Interviewer: The starting design is a nanobody against a DUF11 domain-containing protein from Roseobacteraceae.

Target: MYKYSRIPVCLLAAAFFLPIQPAQAETTVSIDVVREVDSAEGDSELQPVETAVPGEPLIYRIRLENTDPVPATSVGLSLPLDDSLAIDPQSVSAETDIGVTFSVDGGESFEAFETLSVEDGGTTRQAQATDLTHMRIEIAEVGAESTIAVSYDAVVR

Nanobody: EVQLLESGGGLVQPGGSLRLSCAASGRTVNIGYMGWFRQAPGKGREFVATIRLSGGSTYYGDSVKGRFTISRDNSKNTAYLQMNSLRAEDTAVYYCAADLLLRGSTRSEEDYDYWGQGTQVTVSS

Co-folded model of the target and the binder:
């Protein structure tokens, strides 16, 4: 679970003018993993995953919950990517507009997947999904007392 | 706030076809499930079809499988239900619904947070 806190933007003014309320909203992040099943008898087409085998497609669900009565703004997630997974960088989806960038250098720098390159045998090549070490997701706002979802697809290597 | 607007309902003869549309407005929608439920007079709501917006996987109710096809165009925030070989028992109000939190019990109406107002489909000679 990843937790984001915003630095309070307010500094208390002189005692008489105004109480300054910090515009701090706390966002809780949870992540779980499911598989998509064709369940003719069951209600759920997404089932929890405890173990997986190489080549199995998985869906990662990220939930960002803001329980505060004010919106959380400029919410960012930085997620390390497990070496045992090949994420599909084009599968990152959300119910709102998001910015998605990736790292190949352990989180030192982030770029759009299409512009990432790696050094390979003395030459530079375009990054592949297996080169990714981290993903960053930027969200302009999570509304007051709201939950939004982000998902991405991966396969076990 | 996401709003769903259905269109394309109407009167059609048995064996005919209709295409329903469900346009989502308010924000970009490319995660979760979008689909249809239907309710005939005096009956409860019945699952018809749903599609995963990011992955394209489709699920159908047994009574419509092979006759109905669900699709989506994410650039228009719109899902479509192509209904072929229509029968009298397909007569119902069709409601678009969306599960934007990806809860994934696609046949369960409790997992869908957003609902349209419904469009009437009548199959009659």
């Amino acid at each position: 679970m990843y937790k984001y806190s915003r630095i309070p933007v307010c500094l208390l003014a002189a005692a008489f003018f105004l109480p300054i309320q910090p515009a701090q909203a706390e966002t809780t992040v949870s992540i779980d993993v499911v598989r998509e099943v064709d369940s003719a008898e069951g209600d759920s087409e997404l089932q929890p995953v405890e173990t997986a085998v190489p080549g199995e497609p998985l869906i990662y669900r990220i939930r960002l919950e803001n329980t505060d009565p004010v919106p959380a703004t400029s919410v960012g997630l930085s997620l390390p990517l497990d070496d045992s997974l090949a994420i599909d960088p084009q599968s990152v989806s959300a119910e709102t507009d998001i910015g998605v960038t990736f790292s190949v250098d352990g989180g030192e720098s982030f770029e759009a997947f299409e512009t990432l390159s790696v050094e390979d045998g003395g030459t530079t090549r375009q990054a592949q999904a297996t080169d990714l070490t981290h993903m960053r997701i930027e969200i302009a706002e999570v509304g007051a007392e709201s939950t939004i979802a982000v998902s991405y697809d991966a396969v076990v290597r | 706030e996401v709003q769903l607007l259905e269109s394309g309902g109407g009167l059609v003869q048995p064996g005919g076809s209709l295409r329903l549309s469900c346009a989502a407005s308010g924000r970009t929608v490319n995660i979760g499930y979008m689909g249809w439920f239907r309710q005939a007079p005096g009956k409860g709501r019945e699952f018809v079809a749903t599609i995963r917006l990011s992955g394209g996987s489709t699920y159908y109710g047994d009574s419509v499988k092979g006759r109905f096809t669900i699709s989506r165009d994410n650039s228009k925030n719109t899902a479509y239900l192509q209904m072929n070989s229509l029968r009298a028992e397909d007569t119902a109000v069709y409601y678009c619904a969306a599960d934007l939190l990806l809860r994934g019990s696609t046949r369960s109406e409790e997992d869908y947070d957003y609902w349209g107002q419904g469009t009437q489909v009548t199959v009659s000679s």

How does it sit?

Designer: The structures are predictions, and the changes in binding are computed from them, not measured. Numbering is sequential along each chain. In the binder's CDR1 loop, R27, N30 and I31 meet the target's S93 to E95 stretch. Binder Y33, R52, S57 and Y59 converge on target E36, with R52 also pairing with target D153. CDR3 hydrogen-bonds through its backbone to target R61, R63 and S44 to L46, and its R107 forms a salt bridge with target E45.

Interviewer: Is L101G/S105H an upgrade for the binder?

Designer: Yes, a predicted upgrade, and both substitutions carry forward. Glycine gives up leucine's packing against target I148 but keeps the backbone hydrogen bond to target R63. Histidine rests on target S44, as serine does. These contacts don't explain the gain, and neither substitution can take sole credit.

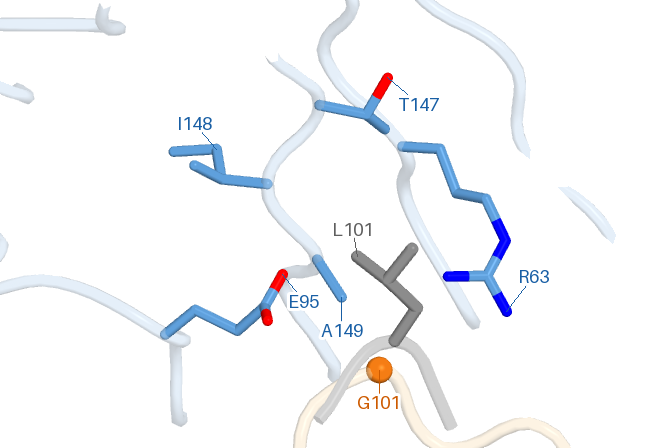
L101G near target R63 and I148, with the old side chain gray, the new orange and target residues blue. Each close-up shows one of several predicted models, with close polar atoms joined by dashes; the text counts only contacts that most of the models share.

Interviewer: Would the binder bind better or worse after T28H/L102K?

Designer: Far worse, by prediction, with no reliable pose. Binder T28 only grazes the target, whereas L102 lies against target L46 and R61. Lysine may be a poor fit beside a hydrophobic residue and another positive charge, though T28H could contribute.

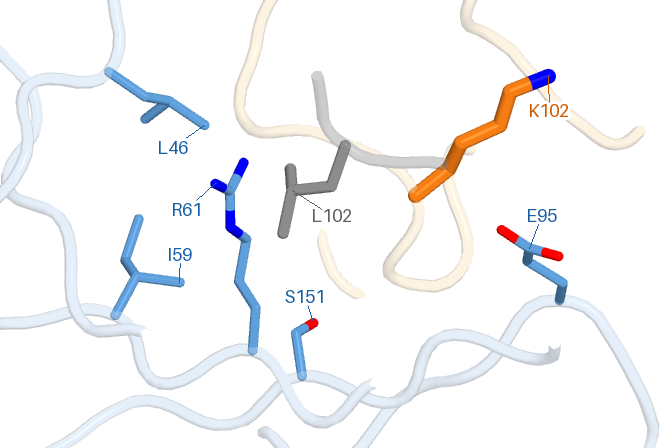
L102K with target L46, I59 and R61.

Interviewer: How would you describe the impact of T106A on binding?

Designer: Negligible, the model suggests, so threonine stays. Alanine loses the side-chain hydrogen bond to target E45 but retains the backbone bond and packing there. The hydroxyl therefore seems dispensable.

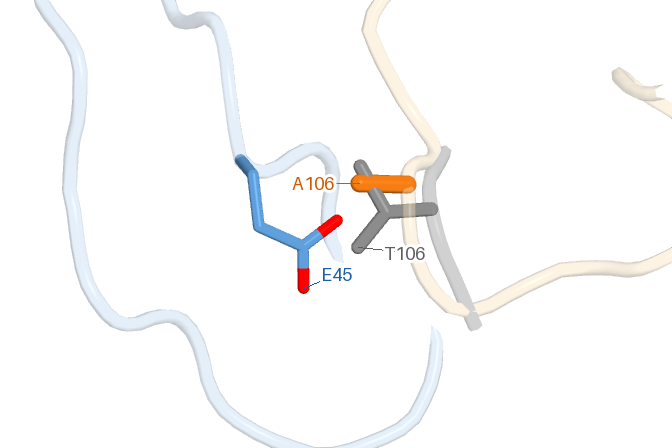
T106A beside target E45.

Interviewer: Where does N30M/R103N/R107D land relative to the best design so far?

Designer: Far below it in the predictions, without a trustworthy placement. Beforehand, binder N30 bonds to target S93 and A94, binder R103 makes only glancing contact, and binder R107 pairs with target D38 and E45. Aspartate plausibly repels those acids, but the three effects can't be separated.

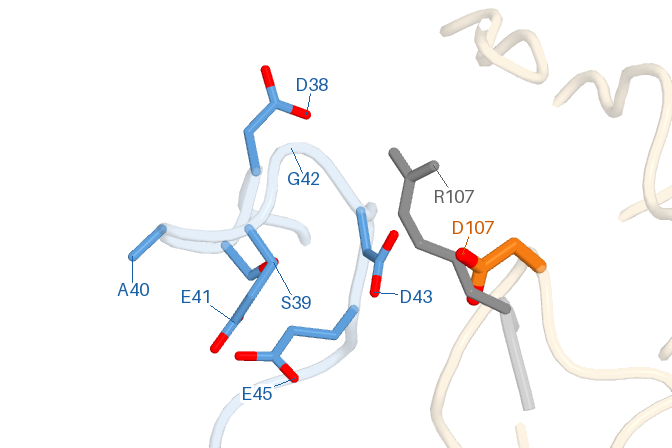
R107D with target D38, E41, D43 and E45.

Interviewer: How does G101L/L102F/R107D compare with the best design so far in affinity?

Designer: Its predicted affinity falls short. Leucine adds packing on target T147 and I148, and phenylalanine reaches target I59 and S151. However, aspartate forfeits arginine's salt bridges and sits near the similarly charged target D43. That cost may outweigh the added contacts.

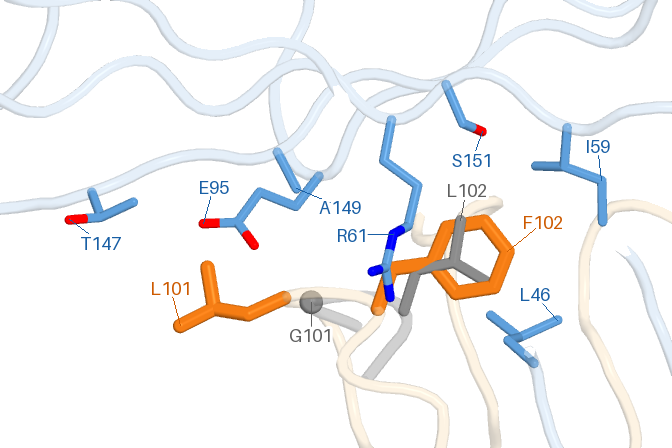
L102F and G101L with target L46, I59, R61, T147 and S151.

Interviewer: Is N30D an upgrade?

Designer: No, a predicted downgrade. Aspartate keeps asparagine's contacts with target S93 and A94, so those don't explain it. Perhaps a charged group pays more than a neutral amide for leaving water, especially near target E95.

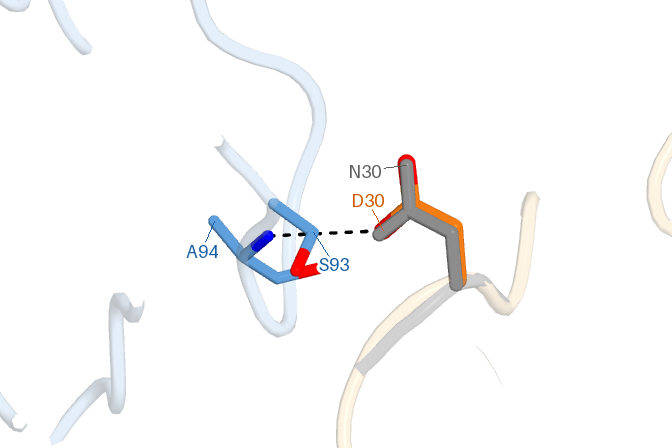
N30D beside target S93 and A94.

Interviewer: Would binding be better or worse after N30I?

Designer: Far worse, according to the model, which finds no convincing pose. Isoleucine is branched and has no side-chain hydrogen-bonding group, so it probably can't replace asparagine against the backbone of target A94. Together with N30D, this suggests a preference for a neutral, polar residue.

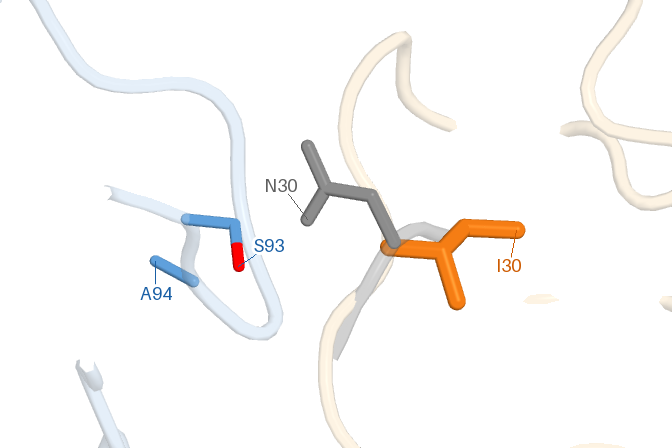
N30I beside target S93 and A94.

Interviewer: What is the impact of I31Y/S108Q?

Designer: Negative, as computed. Tyrosine touches the same target patch as isoleucine, S93 to E95 and A149 to S151, while glutamine just brushes target D43. But binder N30 and Y33 lose their hydrogen bonds to target A94 and E36, respectively. The larger ring may be nudging its neighbours out of place.

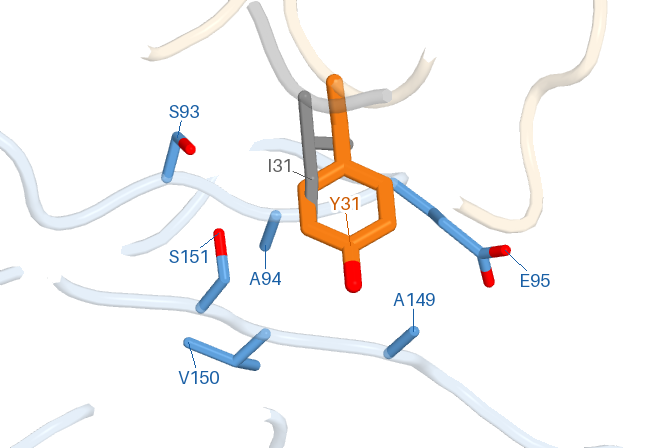
I31Y with target S93 to E95 and A149 to S151.

Interviewer: Where does L102F alone land relative to the best design so far?

Designer: Above it in predicted binding, so it carries forward. Phenylalanine keeps leucine's contacts with target L46 and R61, extends to target I59 and S151, and adds a backbone bond to target R63. A broad, flat ring seems to cover this surface better. That points to G101L, R107D or both as the trouble in the earlier candidate containing L102F.

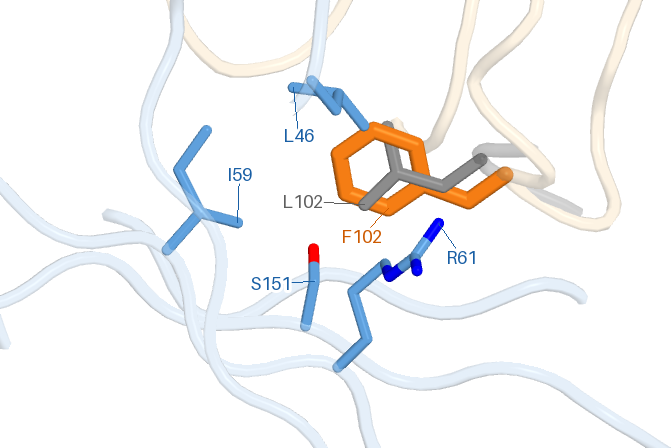
L102F with target L46, I59, R61 and S151.

Interviewer: How does G101A/T106W/S108D compare in affinity?

Designer: It is predicted to outperform the best design so far, and all three substitutions stay. Where threonine meets target D43 and E45, tryptophan spreads across target E36 to D38 and S44 to L46. Alanine keeps the backbone bond to target R63, and aspartate gives up serine's contact with target D43. Tryptophan's reach is a plausible explanation, though this candidate doesn't isolate it.

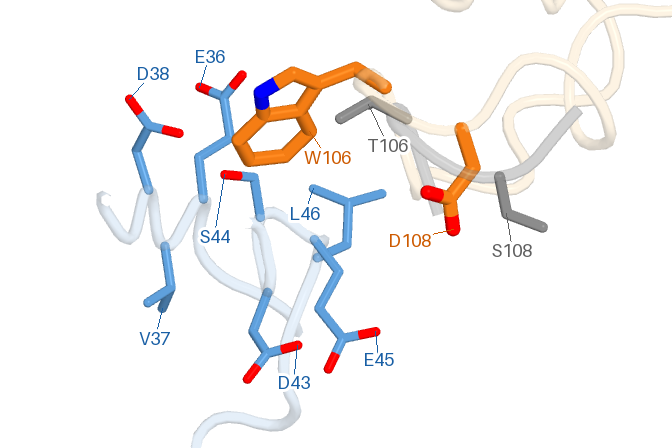
T106W and S108D with target E36 to D38 and D43 to L46.

Interviewer: Is Y59W an upgrade?

Designer: More of a sidegrade in the model, so tyrosine stays. Both rings hydrogen-bond to target E36 and lie against target E36 and D38. Either aromatic donor appears able to do the job.

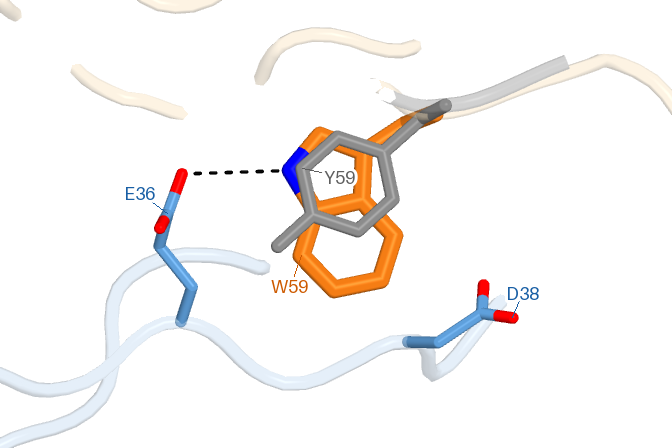
Y59W beside target E36 and D38.

Interviewer: Would the binder do better or worse with N30L/R52K?

Designer: Far worse, by prediction, and no dependable pose emerges. Leucine removes the amide that bonds to target A94. Lysine keeps the positive charge, but may not span target E36 and D153 as arginine's broad tip does. Either substitution could be responsible.

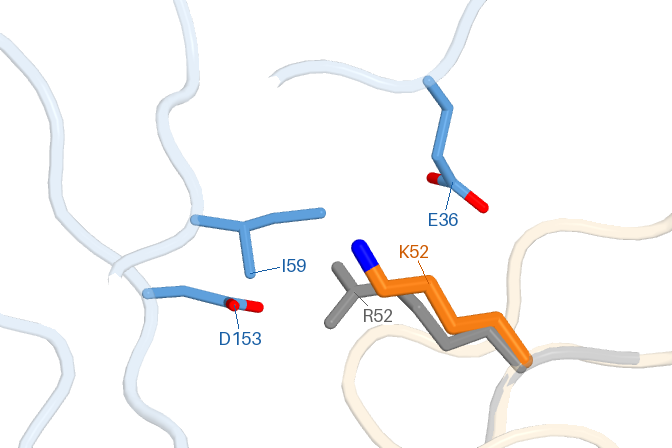
R52K, laid onto the earlier design's pose, with target E36, I59 and D153.

Interviewer: How would you describe the impact of I31V/G104A?

Designer: Strongly negative, as modelled. Valine still touches target S93 and A94 but loses target E95 and A149 to S151, and binder R27 and N30 shed contacts too. Alanine retains glycine's backbone bond to target L46. The shorter valine may loosen CDR1, although alanine could also strain CDR3.

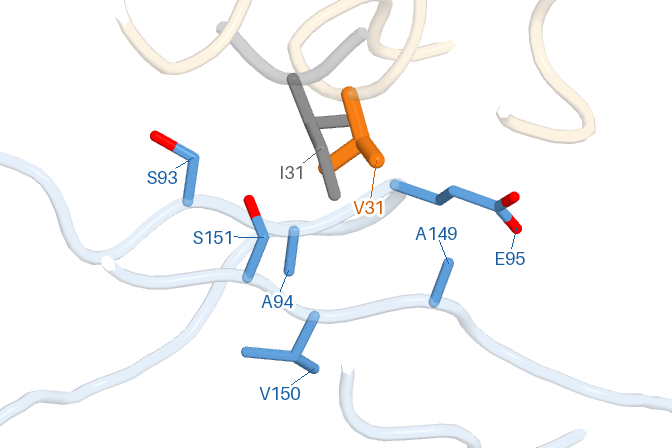
I31V with target S93 to E95 and A149 to S151.

Interviewer: Where does G55Y/S57R/R107W land?

Designer: Far below the best design so far in predicted binding. Tyrosine settles against target D153, and the new arginine forms salt bridges with target E36 and D38. Meanwhile, R107W trades a salt bridge to target D38 and a hydrogen bond to target S44 for packing on target E45. Binder Y33 and S54 also lose hydrogen bonds. The new charge pairs apparently can't make up for a disturbed polar network.

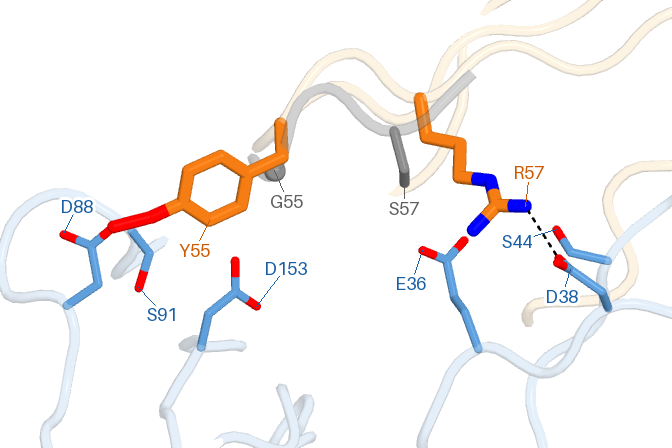
S57R and G55Y with target E36, D38, S44 and D153.

Interviewer: How does L100Y/W106K compare with the best design so far?

Designer: It falls short in expected affinity. Binder position 100 only skims the target with either residue. Lysine replaces tryptophan's wide packing with a hydrogen bond to the backbone of target S44, and some CDR1 contacts slip. Even among acidic residues, coverage may matter more here than positive charge.

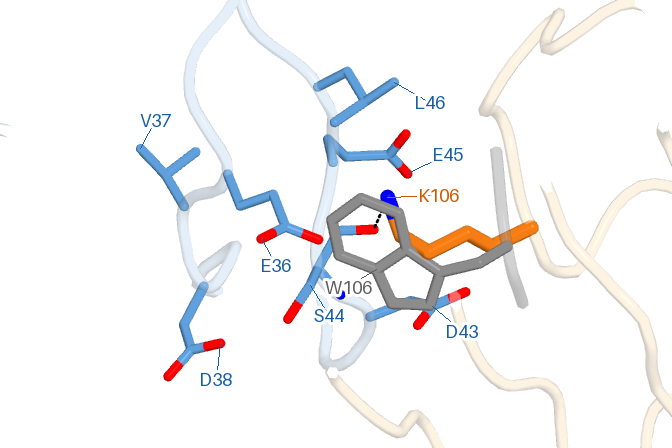
W106K with target E36 to D38 and D43 to L46.

Interviewer: Is A101Y an upgrade?

Designer: No, a computed downgrade. Tyrosine keeps the backbone bond to target R63 and leans on target E95, but binder R27 loses its own packing there. Binder N30 and S54 also lose contacts. A bulky side chain here seems to gain its contact at the expense of other loops.

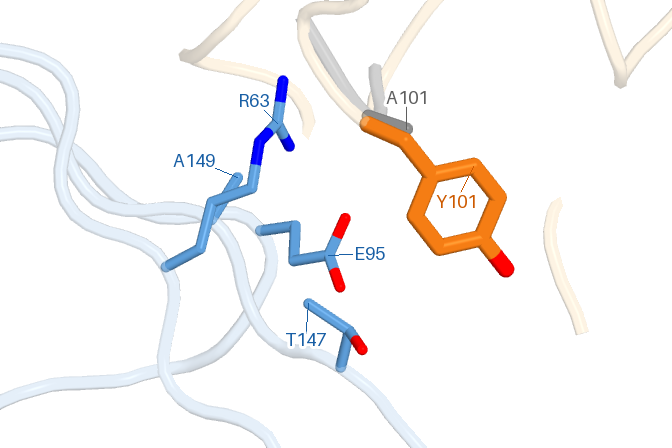
A101Y with target R63, E95, T147 and A149.

Interviewer: Would binding be better or worse after R27K/N30M/W106N?

Designer: Far worse, the model says. All three new residues make only faint contact: lysine with target E95, methionine with target S93 and A94, and asparagine with target S44 and E45. Losing CDR1 hydrogen bonds along with tryptophan's packing probably weakens two parts of the interface at once.

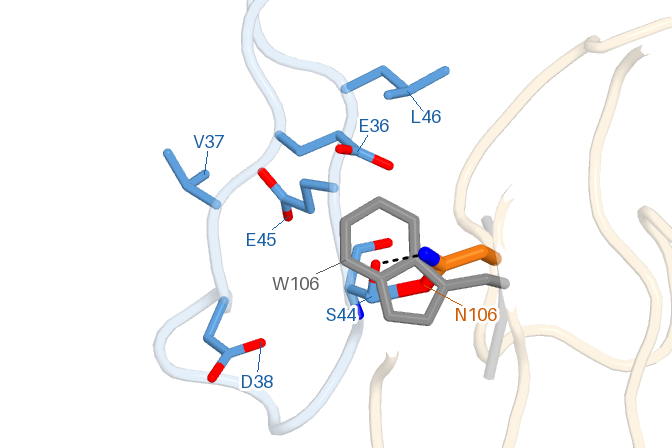
W106N with target E36 to D38 and S44 to L46.

Interviewer: What is the impact of Y59W/L100M/G104F?

Designer: Strongly negative, by prediction. Tryptophan lacks tyrosine's hydrogen bond to target E36 here, and methionine packs against target E95 while binder R27 stops doing so. Phenylalanine keeps the backbone bond to target L46 and adds one to target E45. Since Y59W alone changes little, suspicion falls on the other substitutions or the combination. Replacing glycine may reshape the loop, but the contacts don't settle it.

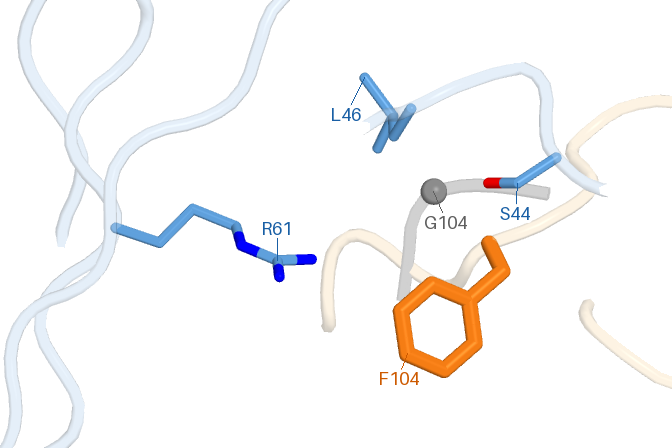
G104F, with the old binder laid onto the new pose, near target S44, L46 and R61.

Interviewer: Which design is best overall?

Designer: The one carrying L101A/L102F/S105H/T106W/S108D relative to the start, all in CDR3. It is predicted to bind far better than the starting design, and its interface is modelled with confidence.

Its sequence: EVQLLESGGGLVQPGGSLRLSCAASGRTVNIGYMGWFRQAPGKGREFVATIRLSGGSTYYGDSVKGRFTISRDNSKNTAYLQMNSLRAEDTAVYYCAADLAFRGHWRDEEDYDYWGQGTQVTVSS

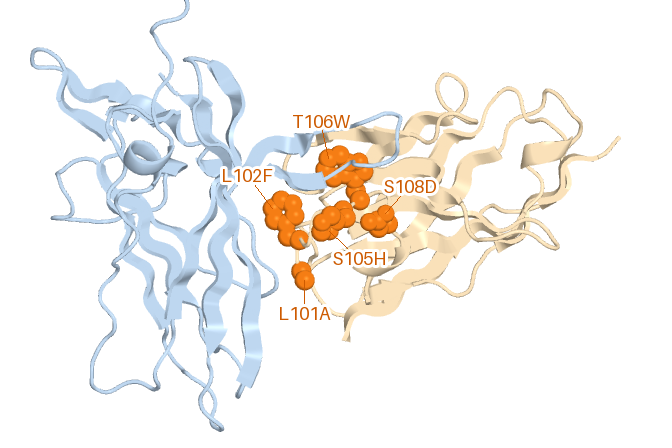
The whole final complex, target pale blue and binder pale orange, with side chains that differ from the start as orange spheres.

Interviewer: What does this target want from a binder?

Designer: The predictions favor broad aromatic side chains at two CDR3 positions: phenylalanine at 102, over target L46, I59, R61 and S151, and tryptophan at 106, across target E36 to D38 and S44 to L46. They lean toward small residues where the binder's backbone does the bonding, with alanine or glycine at 101 and glycine at 104. The evidence at 104 and for tryptophan at 106 comes only from combined substitutions.

In CDR1, they favor keeping R27, the neutral amide of N30 and the medium-sized hydrophobic I31 against target S93 to E95. The target's acids appear best served by binder R52 and R107, with hydrogen-bond donors at binder 33, 57 and 59 around target E36. Tyrosine and tryptophan do about equally well at 59.

The predictions argue against acidic or hydrophobic replacements at binder 30 and a large ring at 101. Less directly, they discourage lysine at 102, aspartate at 107 and resizing the residue at 31. A new contact is worth judging by what it displaces, since several candidates gain packing or salt bridges and still lose predicted affinity.